Interviewer: The target is the RapZ C-terminal domain-containing protein from Brucella: MGLVMYKIMSFGFKYSRPRDIAVIDVRDMRNPHNNMRLRPLTGKDKAVQEFVRKDAQYEQIFDSAAHKLNETGSLAFGCLGGRHRSVAMAELLAAYLRSRGQEVLVIHRELGRFNSPIS

The starting nanobody, numbered sequentially along its chain, is: QVQLVETGGGLVQAGGSLRLSCAASGSPISKYTMGWFRQAPGKEREFVATITYVFDIEYYADSVKGRFTISRDNGKNMVYLQMHSLKPEDTAIYYCAARRGGFSRRAGDYDYWGQGTQVTVSS

Here is the predicted structure of the unmutated complex.
């Protein structure tokens, strides 16, 4: 029965925290912004996703997020700027769930906010 | 509360394939994270693969990624480990394990174990 639509959001803690949604804080993961090649990218880019996948905390965060999503139907990943780690985690979880036949809505709150000409 | 019995081990040449089966009884595996561990002579039991009950998320030891696939059939109460491209270093007793809760790579976090099945990979 494929009537459930999961919702996964990404956001940045430097902006307001989303309300009425479970939050998974990923600020303790290694920050791609410290890598010159990754800095101008976002978590939608494969290179950023691979960087995030190699973090020692990745599997624990991914599994905890999957359990929370199953419990509540929605969740939000947060990192400081909302452009790399939170976006990558949201994309990776969504891709996995879609590969298992689940319907998933992904909202990257900060990517639509304002992309500077340099970013 | 859940009993686990592994089958499918044997002798295989390097490069070959085997499929291990784990039959569960006493409780439905749909409520458990299921795992495979292995132990070679003189070594500690090491993590091979897990499949969680939430979304069937699969986790693998680096040494087996791309070669082994864990799966489960909740209707038959079975867990499988499909092994390809076997190497002599894969030689070990393989154990099926179950835990309540999420993913863990630590053998000590698993409460239920099978007796093991021997896999021997000749060069």

Designer: All structures and binding outcomes here are computed predictions, not measurements.

Interviewer: What does Ile57Trp/Phe103Lys/Arg105Gly do to the nanobody?

Designer: The predicted effect is strongly negative. Originally, Ile57 in binding loop CDR2 rests against target Phe62 and Tyr96. In CDR3, Phe103 meets target Glu59 and Asp63, while Arg105 forms a salt bridge with Glu59. Glycine cannot keep that bridge, but the variant has no reliable placement, so the cause stays open.

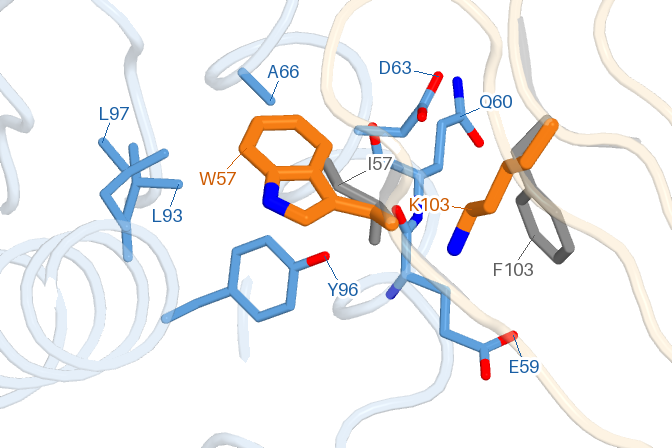
Ile57Trp/Phe103Lys near target Glu59, Asp63 and Tyr96, with old side chains gray, new ones orange and target residues blue. The close-ups each come from a single predicted structure, whose polar contacts are dashed; only those that persist from model to model count as bonds in the text.

Interviewer: And Ile57Leu/Tyr59Ser/Gly102Ser?

Designer: It scores far below the starting design, with no dependable pose. Binder Tyr59 had touched target Glu59 and hydrogen-bonded to Asp63, while Gly102 grazed target Asp63 and His67. Serine may be too short to replace that tyrosine.

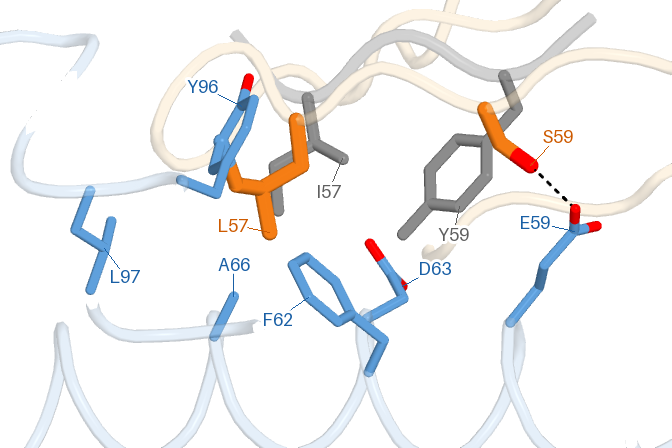
Ile57Leu/Tyr59Ser beside target Glu59, Phe62, Asp63 and Tyr96.

Interviewer: What about Tyr59Lys alone?

Designer: It is predicted to impair binding severely, so the starting design stays. Lysine might seem suited to the target's acidic Glu59 and Asp63, yet no convincing pose emerges. Charge apparently cannot replace the ring's broad surface.

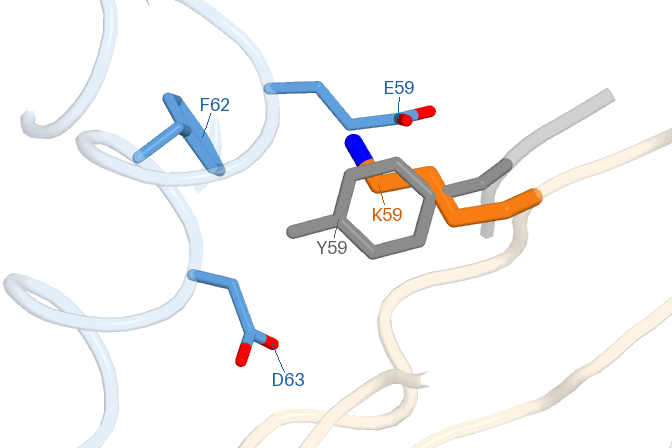
Tyr59Lys with target Glu59, Phe62 and Asp63.

Interviewer: How does Phe55Trp, in CDR2, fare?

Designer: The modelled interaction gets stronger, and this change carries forward. Tryptophan keeps phenylalanine's contacts with target Tyr6, Ala66, Asn70 and Leu97, reaches Leu69 and Gln102, and adds a backbone hydrogen bond with Arg100. Binder Val54 also gains contact with target Ala66. The larger ring seems to fill this partly hydrophobic site more completely.

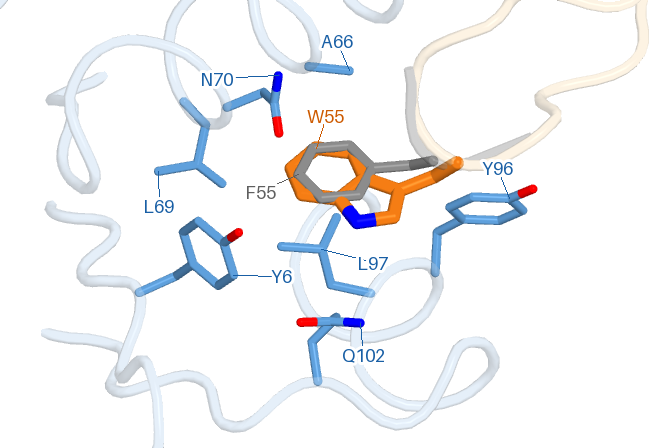
Phe55Trp among target Tyr6, Leu69, Leu97 and Gln102.

Interviewer: What comes of Trp55Tyr/Gly102Pro/Phe103Ile?

Designer: It scores far below the best design so far and cannot be placed reliably. Tyrosine may cover less of tryptophan's site, while proline and isoleucine could distort CDR3 where it makes a backbone hydrogen bond with target Asp63. These possibilities cannot be separated.

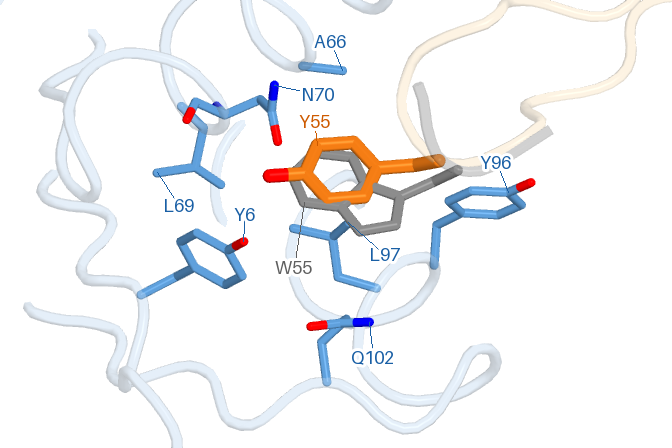
Trp55Tyr among target Tyr6, Ala66, Leu69 and Leu97.

Interviewer: And the step with Val54Tyr/Tyr59Trp/Phe103Thr?

Designer: It is predicted to improve binding, and all three changes stay. Binder Tyr54 keeps valine's contacts with target Ala66, His67 and Asn70 and adds a hydrogen bond to Asp63. Binder Trp59 lies against target Glu59 and Phe62, giving up tyrosine's bond to Asp63, while Thr103 preserves the backbone bond there. Tyr54's longer reach along the target helix may help, though its contribution is not isolated.

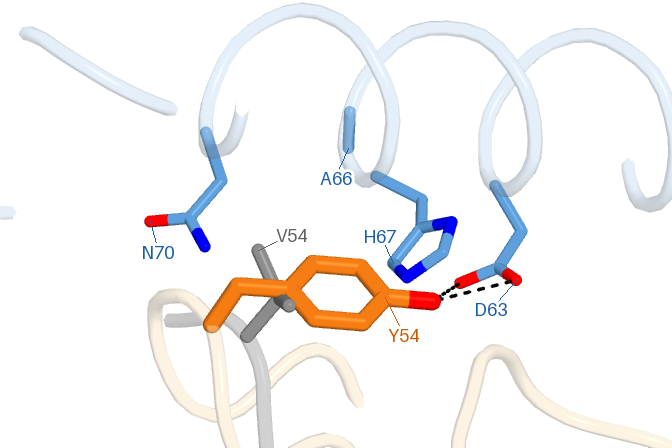
Val54Tyr alongside target Asp63, Ala66, His67 and Asn70.

Interviewer: What happens with Tyr53His/Ile57Phe/Gly102Arg?

Designer: The modelled interaction gets much weaker, with no trustworthy pose. Beforehand, binder Tyr53 hydrogen-bonds to target His67, and Ile57 sits against target Phe62 and Tyr96. The shorter histidine might miss that bond, or phenylalanine and arginine might crowd the interface.

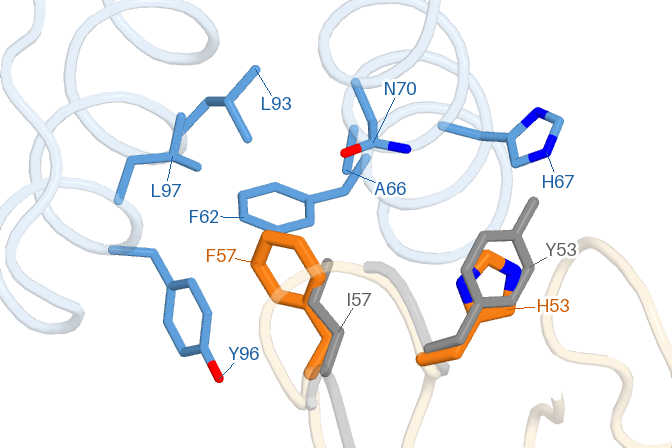
Tyr53His/Ile57Phe near target Phe62, His67 and Tyr96.

Interviewer: How about Trp55Tyr/Asp56Glu/Gly102Ser?

Designer: The predicted effect is negative. Binder Tyr55 gains a hydrogen bond to target Tyr6 but loses tryptophan's packing against Leu69 and Arg100. Glu56 retains aspartate's salt bridge to target Arg100, and Ser102 leans on target His67. The lost packing plausibly outweighs the additions.

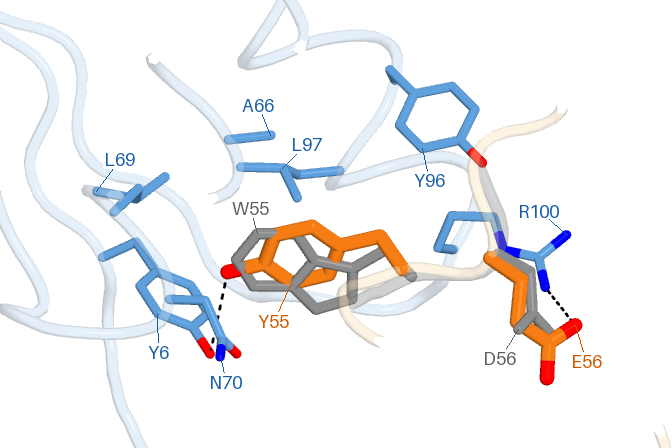
Trp55Tyr/Asp56Glu with target Tyr6, Leu69, Tyr96 and Arg100.

Interviewer: And Tyr54Val/Trp55Phe/Trp59Tyr?

Designer: Restoring these starting residues scores below the best design so far. Binder Tyr59 recovers its hydrogen bond to target Asp63, but position 54 loses its own, and Tyr53 trades its bond to target His67 for simple contact. Phe55 no longer reaches target Leu69 or Arg100. Together, the larger side chains seem to fit better.

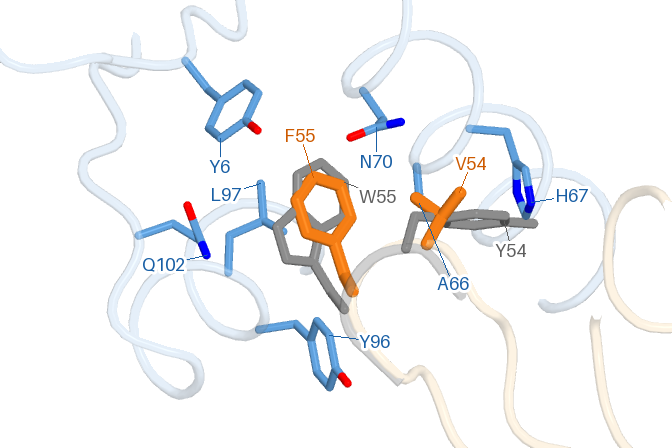
Tyr54Val/Trp55Phe beside target Tyr6, His67, Asn70 and Leu97.

Interviewer: What does Tyr54Phe/Thr103Glu/Arg105Asp do?

Designer: It is predicted to impair binding greatly. Phenylalanine lacks the hydroxyl for bonding to target Asp63, and aspartate cannot keep arginine's salt bridge to target Glu59. Both new acids would also face that acidic patch, so repulsion is a reasonable inference, although there is no credible pose to confirm it.

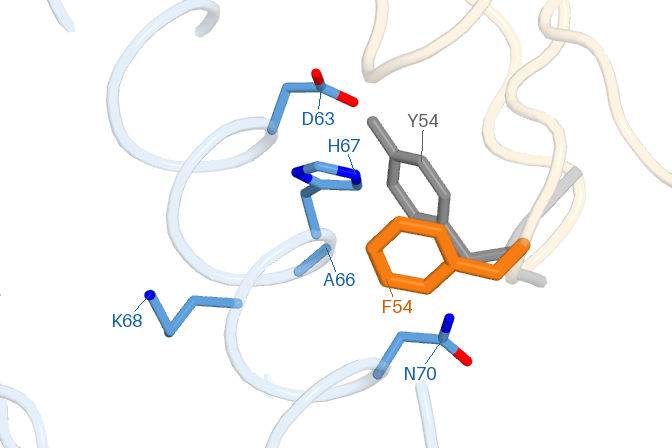
Tyr54Phe near target Asp63, Ala66, His67 and Asn70.

Interviewer: And Thr52Ser, in CDR2?

Designer: It scores about level with the best design so far and is not kept. Threonine only brushes target Asp63, and serine makes no lasting contact. Binder Trp55 loses its backbone bond with target Arg100 at no evident cost.

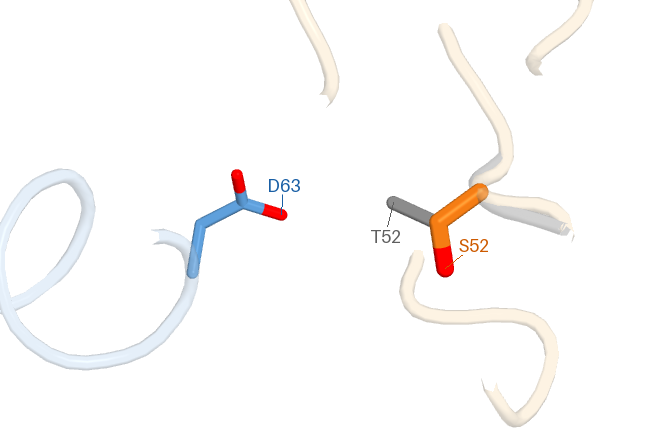
Thr52Ser beside target Asp63.

Interviewer: What about Gly108Ser, in CDR3?

Designer: The predicted effect is essentially neutral, so glycine stays. Neither residue touches the target consistently, which probably explains the tolerance.

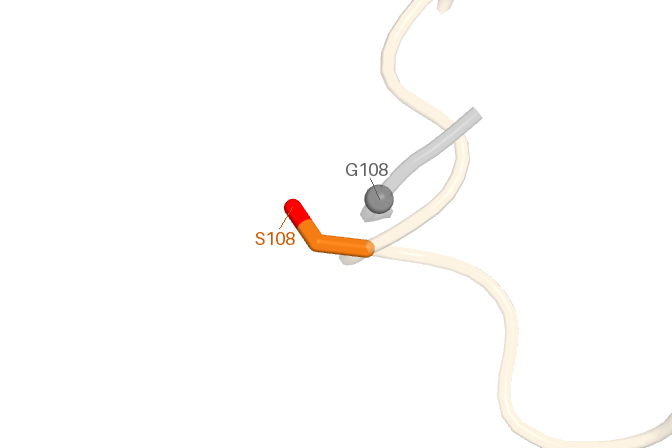
Gly108Ser, with no target residue close enough to draw.

Interviewer: How does Thr52Ser/Thr103Gln/Gly108Ser turn out?

Designer: The predicted effect is positive, making this the best design so far. Binder Gln103 keeps threonine's backbone bond with target Asp63 and adds a side-chain hydrogen bond to it. Binder Trp59 shifts from target Phe62 to Gln60. The serines make little or no contact and are individually neutral, so glutamine is the likeliest contributor, though a combined effect remains possible.

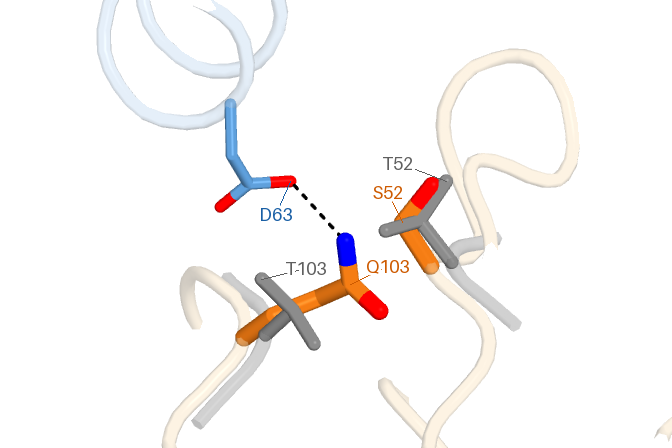
Thr52Ser/Thr103Gln around target Asp63.

Interviewer: And Gln103His?

Designer: The modelled interaction stays about as strong, and glutamine remains. Histidine keeps the backbone bond with target Asp63 but moves the side-chain bond to Glu59. Binder Trp59 swaps target Gln60 for Phe62 and bonds to Asp63. These exchanges appear to balance.

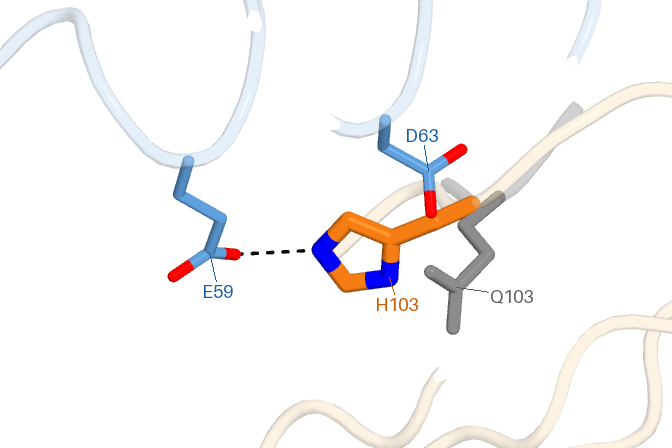
Gln103His with target Glu59 and Asp63.

Interviewer: What follows from Ser52Val/Ile57Leu/Trp59Arg?

Designer: This step scores far below the best design so far. Binder Arg59 forms salt bridges with target Glu59 and Asp63 but loses tryptophan's packing against Gln60 and Asp63. Leu57 still meets target Phe62 and Tyr96, and Val52 makes no persistent contact. Nearby, binder Tyr53 and Tyr54 lose their hydrogen bonds to target His67 and Asp63. The salt bridges seemingly cannot repay those losses.

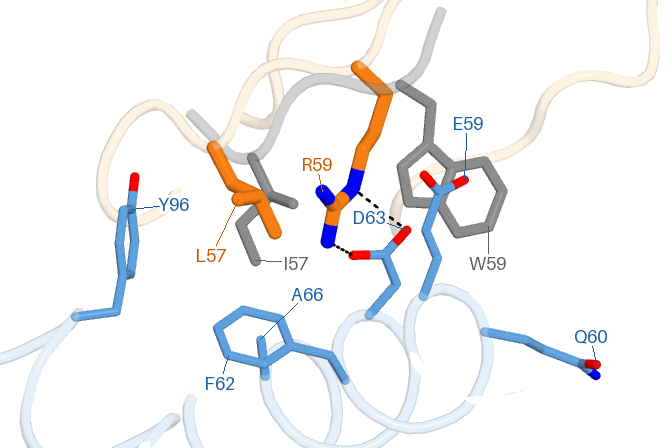
Ile57Leu/Trp59Arg near target Glu59, Phe62, Asp63 and Tyr96.

Interviewer: Which design is best overall?

Designer: The one carrying Thr52Ser/Val54Tyr/Phe55Trp/Tyr59Trp/Phe103Gln/Gly108Ser, which scores far above the start: QVQLVETGGGLVQAGGSLRLSCAASGSPISKYTMGWFRQAPGKEREFVATISYYWDIEWYADSVKGRFTISRDNGKNMVYLQMHSLKPEDTAIYYCAARRGGQSRRASDYDYWGQGTQVTVSS

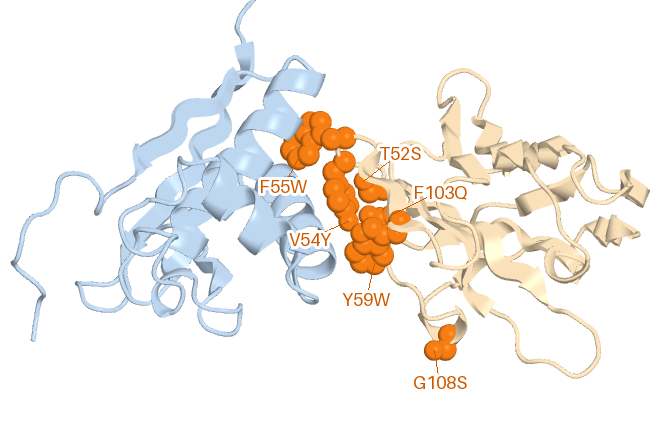
The whole final complex, with the target pale blue, the binder pale orange and side chains that differ from the start as orange spheres.

Interviewer: What does this target want from a binder?

Designer: The predictions favor an aromatic CDR2 laid against the target's helices. The clearest preference is tryptophan at 55, spanning target Tyr6, Leu69 and Leu97. Beside it, they favor Tyr54 bonding to target Asp63 and a broad ring at 59 against target Glu59. The best design also retains Tyr53 at target His67, the hydrophobic Ile57 at target Phe62 and Tyr96, and salt bridges from Asp56 to target Arg100 and from Arg105 to target Glu59. At binder position 103, a hydrogen-bond donor such as glutamine or histidine suits the acidic patch.

The predictions argue against lysine at binder position 59. With less certainty, because the changes come in groups, they also disfavor serine or arginine there, tyrosine at 55, bulky rings at 57, and acids at 103 and 105. Near the target's acidic patch, they favor keeping packing and hydrogen bonds over trading them for positive charge.